# Minibinder substitutions against a DUF4440 domain-containing protein

Target, a DUF4440 domain-containing protein from Pseudomonadota: MLKNKIAYSALLIATFFISFNAHSEEARIENAEERQVMSLINKMTSSLQRGDIEKVMSTYEEGAIVMFEPGMALADREVSAQIFQEMAALKPEVTYSGHEVFIAGNIAMHISPWSMKGKTPDGQEVKQSGLSVAILRRQKDGDWKMIIDNPYASRLEN

Starting minibinder, 65 residues: MKKFYSDDEENSDEFKLALAILKYALGDKDKITTRVALRIVEEDFDTDNPILKEKVKEIKEKLAR

Folding the sequences together gives this model.
């Protein structure tokens, strides 16, 4: 997290060693949880790029909301899977240009700018980009799943 | 009786996440998505902090329109 860098740099030699020991253990645990959230996001993305729609859907809770276009939020798994199958036919290549992850208890939020390029079946190039906001919940088995997936989010300001 | 809050509480991961979710919900035009985001905060977080209470109120007013 960006705030960890500020705390680290504000606490020089003596506080660094004391804070390093305590913050190092907390940072290690936070890094592991952040990696779990990131692994879920990457699983969804890589599965979509491979056209593995069953595995894409496995990254979502049953009633998850997915925004497929600005203003088109869907909670219907069958319709969402059909749309993901159409998206996979574009052979998308998705790139994230950074990640911001918030985690507390069993809830997480992932925010990332993204870009995608792909091609229609008749060879026309497709390019898109946006800001992705995902809200995730930790399951009983310890895995994460998305509850809300909105790749057309606005910046969080106010 | 007013609840006392400190700067340390507003630096907590729980507060930061709840605020981020509420800011997202305020910016989302879809009422279903907004209701789900609000429910997550109300069910999984302590919203006693005045900053969070105000955001929750704004979202509920938005949903009532």
């Amino acid at each position: 997290m960006l705030k960890n860098k500020i705390a680290y740099s504000a606490l020089l030699i003596a506080t660094f060693f004391i804070s390093f020991n305590a913050h190092s253990e907390e940072a290690r645990i936070e890094n592991a949880e952040e990696r779990q959230v990131m692994s879920l996001i990457n699983k969804m993305t890589s599965s979509l790029q491979r056209g593995d729609i069953e595995k894409v859907m496995s990254t979502y809770e049953e009633g998850a909301i997915v925004m497929f276009e600005p203003g088109m939020a869907l909670a219907d798994r069958e319709v969402s899977a059909q749309i993901f199958q159409e998206m996979a036919a574009l052979k998308p290549e998705v790139t994230y240009s950074g990640h911001e992850v918030f985690i507390a208890g069993n809830i997480a939020m992932h925010i990332s700018p993204w870009s995608m390029k792909g091609k229609t079946p008749d060879g026309q190039e497709v390019k898109q980009s946006g800001l992705s906001v995902a809200i995730l919940r930790r399951q009983k088995d310890g895995d994460w799943k998305m509850i809300i997936d909105n790749p057309y989010a606005s910046r969080l300001e106010n | 009786m007013k609840k006392f809050y400190s700067d340390d509480e507003e630096n907590s991961d729980e507060f930061k996440l709840a605020l981020a979710i509420l800011k997202y919900a305020l910016g989302d035009k879809d009422k279903i998505t907004t209701r789900v985001a609000l429910r997550i905060v109300e069910e999984d977080f302590d919203t006693d902090n005045p900053i969070l209470k105000e955001k929750v109120k704004e979202i509920k007013e938005k949903l009532a329109r």

The site was a largely hydrophobic set of target strands, including F102, I107, M109, V133, I135 and I148, with polar N150 alongside and I65 and A73 nearby. The binder met it mainly through L17, I21 and Y24 on helix 1, T33, V36, I40 and D44 on helix 2, and loop residues D30 and F45.

All structures and all gains, losses and ties described here were computed, not measured. Each mutant was made from and compared with the baseline, the best design up to that point. Substitutions always refer to the binder.

Mutant 1. D44Y was predicted to bind much more weakly. D44, on helix 2, had rested against target I107. The tyrosine instead met target M109, V133 and I135 and hydrogen-bonded to N150, but with the binder in a different pose. These contacts therefore came with a rearranged interface, suggesting that the original arrangement did not suit a large ring here.

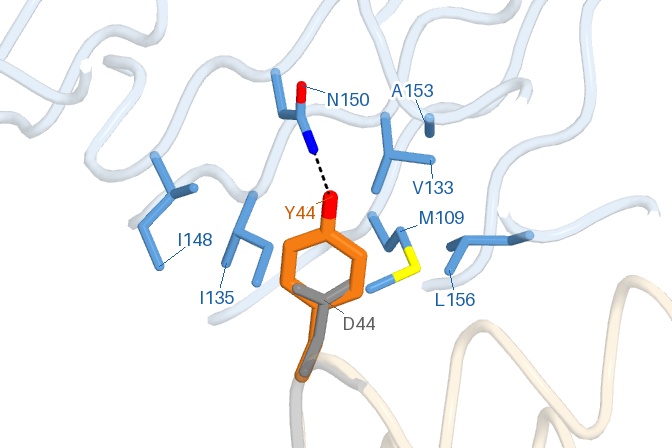
D44Y near target M109, V133, I135 and N150, with the old binder laid onto the new pose (old side chain gray, new one orange, target residues blue). Throughout, dashed lines are the polar contacts of just the one model drawn; some don't hold up in repeat predictions, and the text doesn't count them.

Mutant 2. With F45K, computed binding fell sharply, and no reliable pose emerged. F45, in the loop after helix 2, had leaned on target I107. A flexible, charged lysine was probably a poor replacement for an aromatic ring on that nonpolar surface.

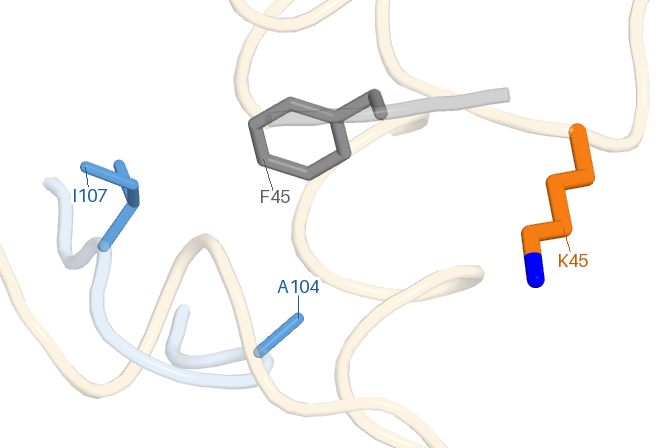
F45K laid onto the earlier pose, beside target A104 and I107.

Mutant 3. F45M/K55E was predicted to bind worse. Methionine kept the contact with target I107, while position 55, on helix 3, had no lasting target contact as either residue. Methionine may have covered I107 less well than the flat ring, although the charge reversal could also have contributed.

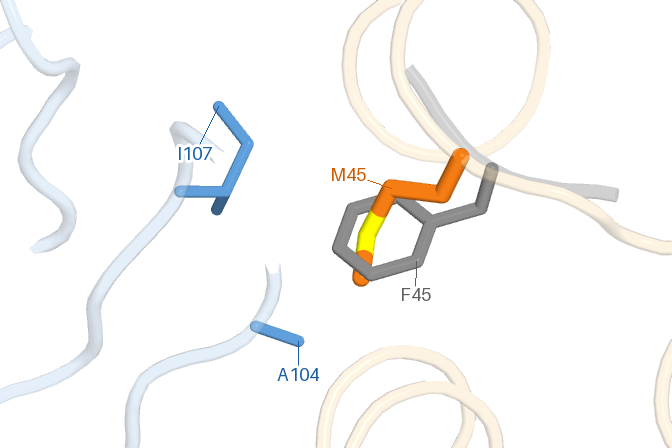
F45M beside target A104 and I107, with the old binder laid onto the new pose.

Mutant 4. A37V/I40M sent computed binding far down and left the pose uncertain. On helix 2, A37 had grazed target I148, and I40 had sat against target I107 and I147. Both replacements were hydrophobic, so shape was the likelier problem: valine added bulk, and methionine replaced a branched side chain with a longer one. Neither could be singled out.

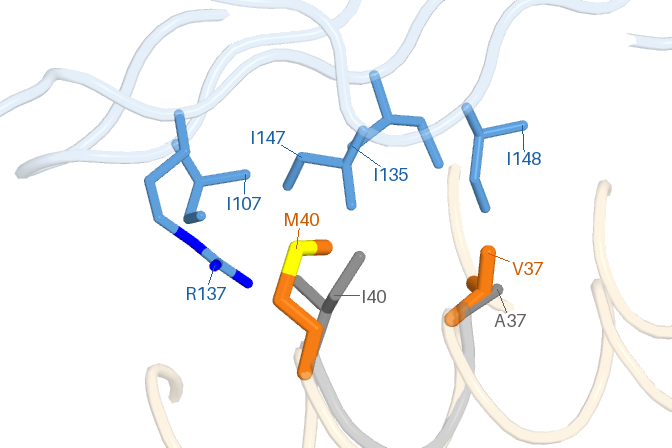
A37V/I40M laid onto the earlier pose, near target I107, I147 and I148.

Mutant 5. K16W/T33I was predicted to bind more weakly. Position 16, on helix 1, made no persistent target contact before or after. Position 33 moved from target I148 to I65 and A73, and binder D30, I32 and I40 gained contacts. However, L17 lost target F102, and Y24 no longer packed against target I148 or N150. Helix 2 seemed to gain at the expense of helix 1, though either substitution could have been responsible.

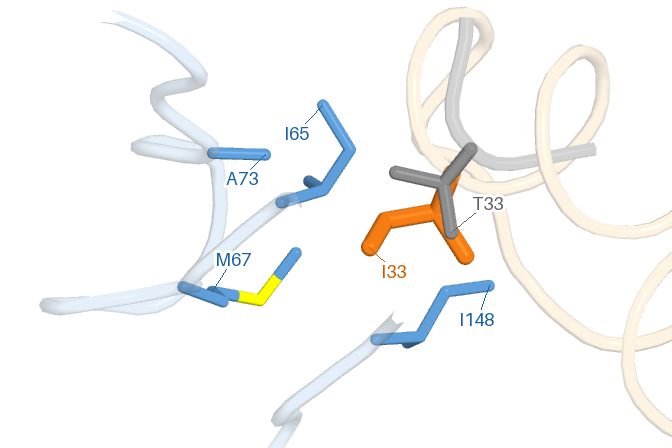
T33I among target I65, M67, A73 and I148.

Mutant 6. For V36Q/F45Y, computed binding dropped steeply, with no dependable pose. V36 had lain between target I65 and I148, and F45 against target I107. Each substitution brought a polar group, an amide or a hydroxyl, to a hydrophobic contact, where it may have lacked a hydrogen-bond partner.

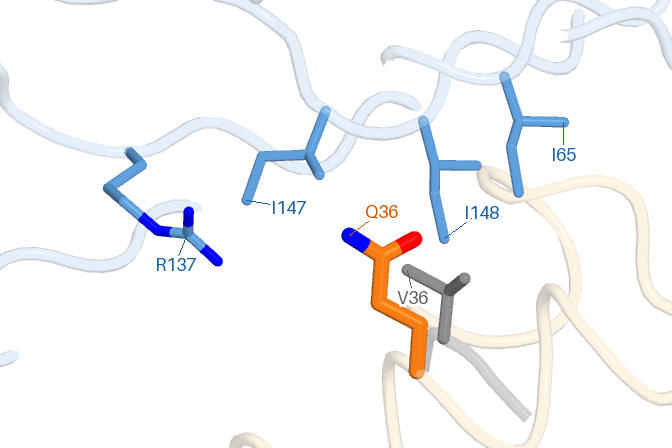
V36Q laid onto the earlier pose, near target I65, I147 and I148.

Mutant 7. Y24F was predicted to bind much more tightly and became the baseline. The helix 1 tyrosine had contacted target M109, V133, I148 and N150, donating or accepting a hydrogen bond at N150. Phenylalanine gave up that bond, kept those neighbors and also reached target I135. Removing the hydroxyl probably let the ring settle better into this mostly nonpolar pocket, so the hydrogen bond had apparently not repaid the cost of accommodating a polar group.

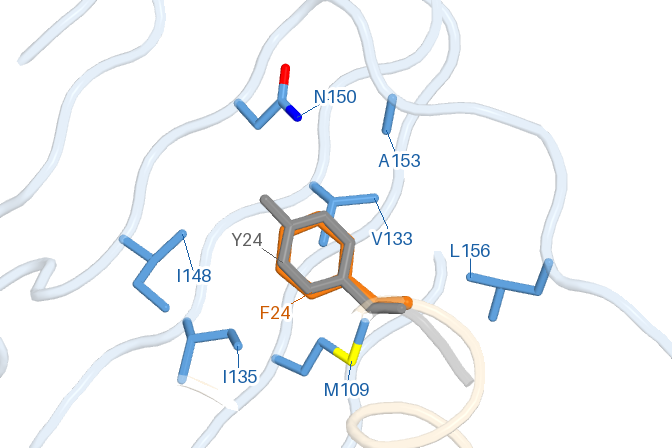
Y24F among target M109, V133, I135, I148 and N150.

Mutant 8. I21Q/F24Y was predicted to bind far worse, and its pose could not be established. It restored the hydroxyl at position 24 and put an amide where I21, also on helix 1, had met target I135. The reversion alone could account for a large drop. Because the starting design had held a pose with Y24, however, the glutamine was probably unfavorable too.

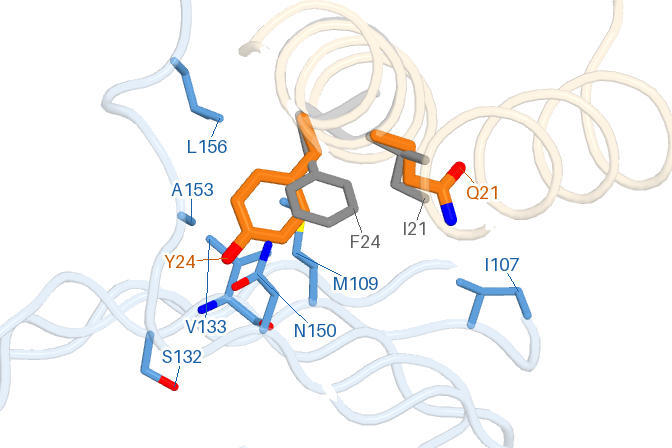
I21Q/F24Y laid onto the earlier pose, near target I107, M109, V133 and N150.

Mutant 9. With I32Q/D44N, computed binding went up, and both helix 2 substitutions joined Y24F in the baseline. I32 had only brushed target I65, whereas glutamine lay against it. N44 kept the contact with target I107, and binder F45 extended to target A104. Removing a charge beside I107 may have helped, as may the longer reach of glutamine, but the two were not tested separately.

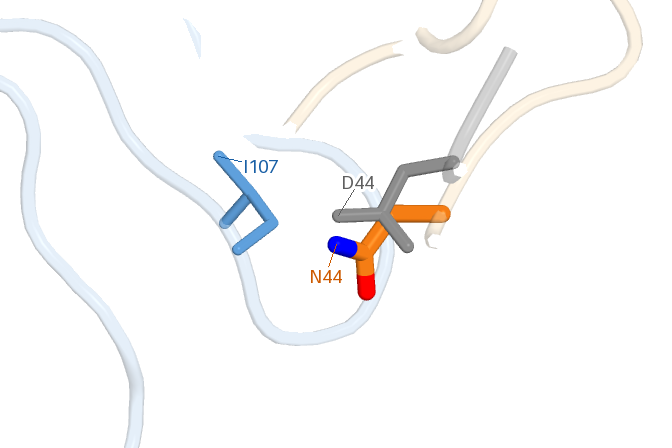
D44N beside target I107.

Mutant 10. D13L/T33D was predicted to bind much more weakly and gave no trustworthy pose. Leucine removed a negative charge on helix 1 near target E30, which should have eased repulsion. Aspartate, though, introduced a charge where T33 had touched target I148. The cost of burying that carboxylate was the more plausible cause, although it was not isolated.

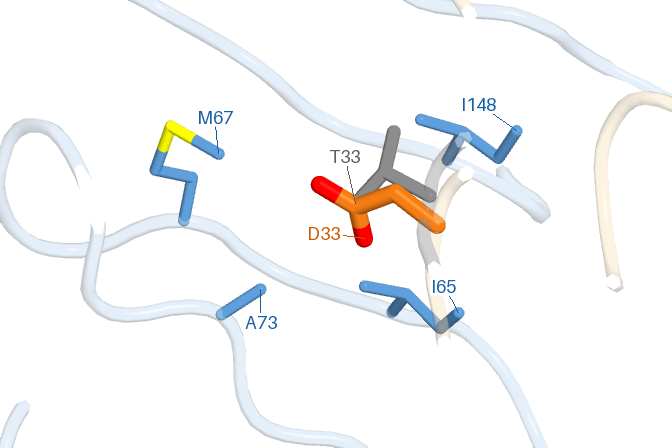
T33D near target I65, M67, A73 and I148.

Mutant 11. D28E/T33I left computed binding about the same, and the baseline stayed. Loop residue 28 hydrogen-bonded to target N150 as either acid. I33 kept target I148 and added I65, M67, A73 and N150. Elsewhere, the G27 backbone gained a hydrogen bond to target S154, I40 reached target I148, D30 shifted from target A73 to M67, and F45 lost target A104. The broader contact brought no net predicted benefit.

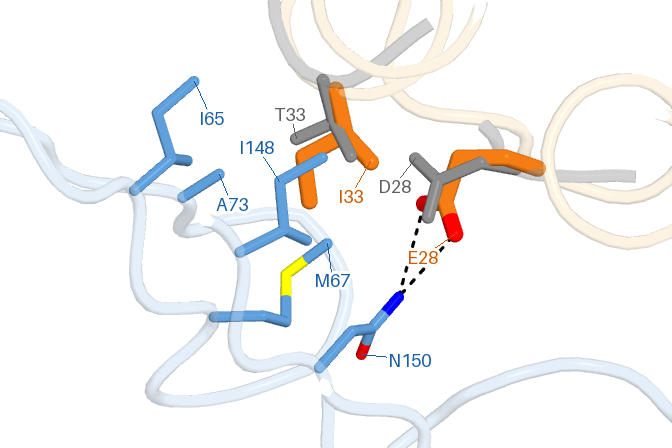
D28E/T33I with target I65, M67, A73, I148 and N150.

Mutant 12. D13P/T33I was predicted to bind about as well as the baseline and was not kept. Proline removed the charge near target E30 and lightly touched target I103 and A104. I33 traded target I148 for I65, M67, A73 and N150, while I40 picked up target I135 and I148. Again D30 moved to target M67 and F45 left target A104, suggesting that isoleucine redistributed the packing without improving it.

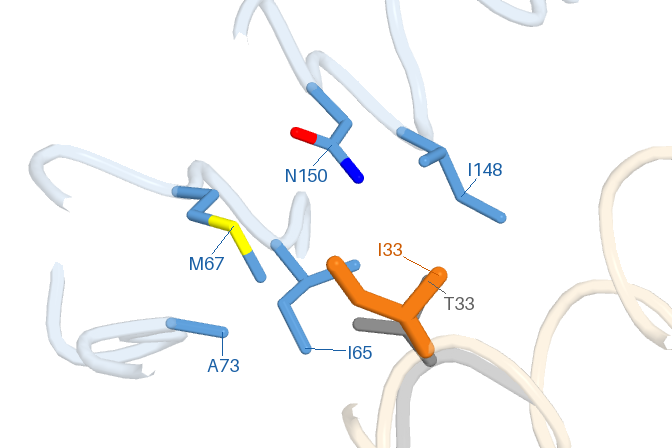
T33I with target I65, M67, A73, I148 and N150.

Mutant 13. Computed binding went down heavily for Q32P/F45K, which had no settled pose. Q32 had contacted target I65, and F45 target A104 and I107. F45K had already had this effect alone in mutant 2, so it may have been sufficient here. Proline could also have distorted helix 2, as it lacks a backbone NH.

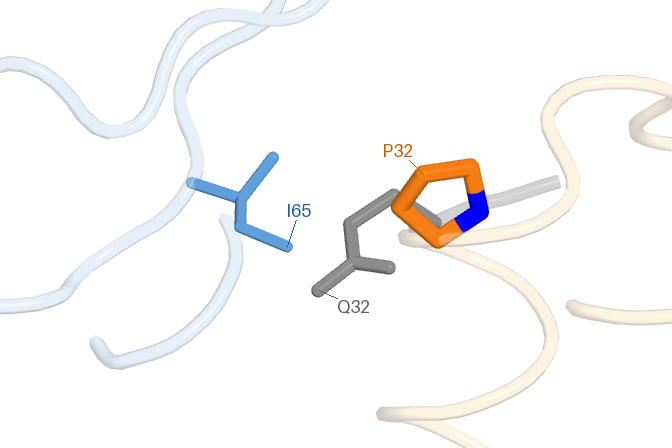
Q32P laid onto the earlier pose, beside target I65.

Mutant 14. G27A/D28E made no appreciable difference to computed binding and was set aside. Position 27, at the end of helix 1, skimmed target S154 as either residue, and E28 retained the hydrogen bond to target N150. Binder E14 lost its contact with target A104. This edge of the interface seemed to have room for slightly larger side chains.

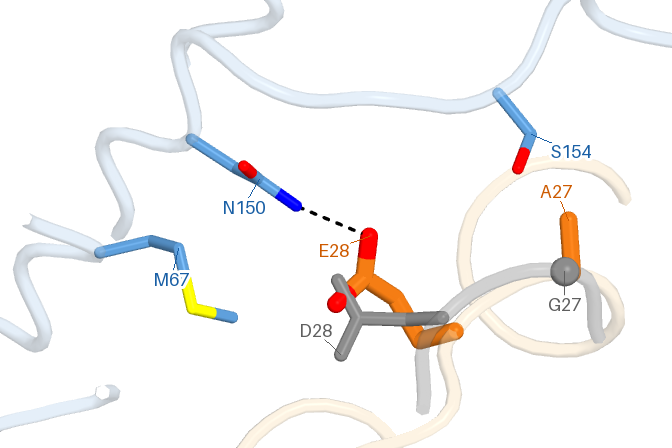
G27A/D28E near target M67, N150 and S154.

Mutant 15. D13P alone was predicted to bind much like the baseline, which was retained. The like-charge pairing with target E30 disappeared, and proline made only glancing contact with target I103 and A104. Either the repulsion had been minor or proline carried an offsetting cost. By comparison, the T33I added in mutant 12 also appeared neutral.

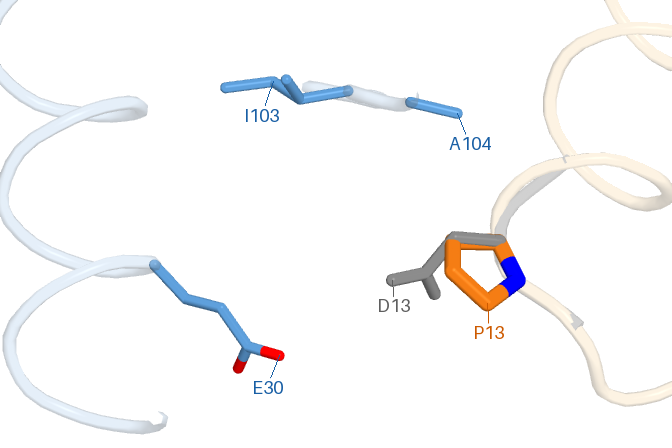
D13P near target E30, I103 and A104.

Mutant 16. With D13P/I40T, computed binding was essentially unchanged, and neither substitution was carried forward. P13 behaved as before. T40 held on to target I107 but lost I147, while binder K23 gained target L156. Threonine is branched like isoleucine, which may explain why it was tolerated despite being smaller and more polar.

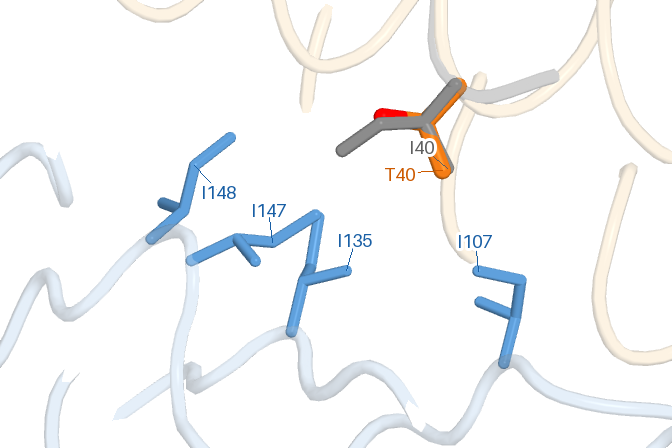
I40T near target I107, I135, I147 and I148.

Mutant 17. D28E/T34V was predicted to bind neither better nor worse, so the baseline stood. Glutamate again preserved the hydrogen bond to target N150. Position 34, on helix 2, had no sustained target contact as threonine or valine, so the added hydrophobicity apparently had nothing on the target to act on.

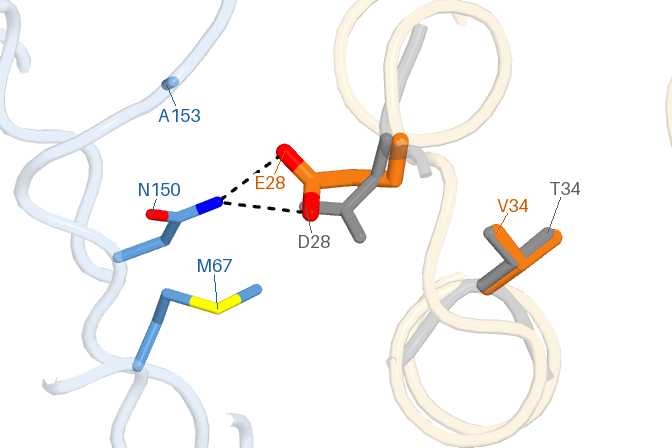
D28E/T34V with target M67, N150 and A153.

Mutant 18. F4L/E14L was predicted to bind more weakly and was dropped. Position 4, in the N-terminal loop, formed no stable target contact, and position 14, on helix 1, touched target A104 before and after. F45 lost target A104, but that had also happened in neutral mutants. The contacts did not explain the decline.

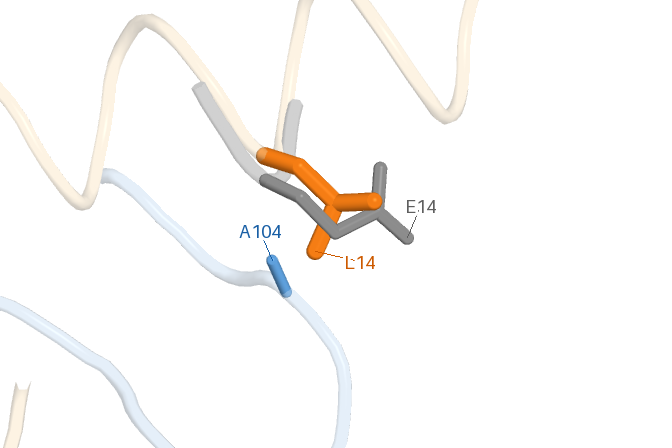
E14L beside target A104.

The best design overall was mutant 9, carrying Y24F/I32Q/D44N. It had a confidently modelled interface and was predicted to bind much more tightly than the starting design.

Final sequence: MKKFYSDDEENSDEFKLALAILKFALGDKDKQTTRVALRIVEENFDTDNPILKEKVKEIKEKLAR

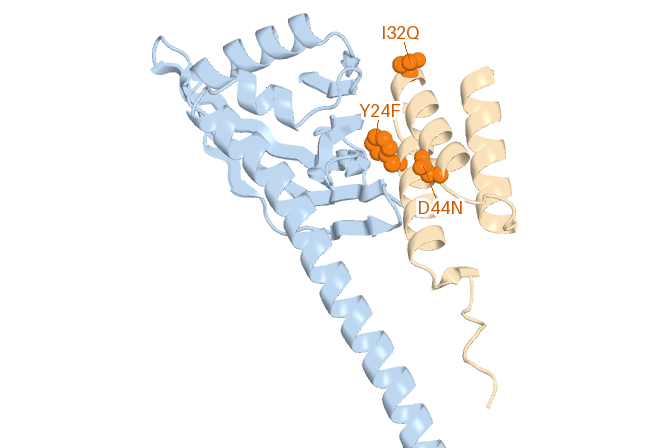
The final complex, with the target pale blue, the binder pale orange and the side chains of Y24F/I32Q/D44N as orange spheres.

For this target, the predictions favored a well-fitted hydrophobic face. The clearest preference was phenylalanine over tyrosine at binder position 24, against target M109, V133, I135, I148 and N150. Binder L17, never varied, covered target F102 through M109, and I21 met target I135. V36 against target I65 and I148 and F45 against target A104 and I107 were also best left nonpolar, although only position 45 was varied on its own. Position 40 accepted a branched isoleucine or threonine, and position 33 accepted threonine or, in the later baseline, isoleucine.

Around that core, the predictions favored the neutral amides Q32 and N44 as a pair and allowed either acid at position 28 to hydrogen-bond with target N150. They argued against lysine at 45 and tyrosine at 44. Less certainly, they disfavored glutamine at 21 or 36, aspartate at 33, and the A37V/I40M pair. Extra contacts or added hydrophobicity did not by themselves raise computed binding.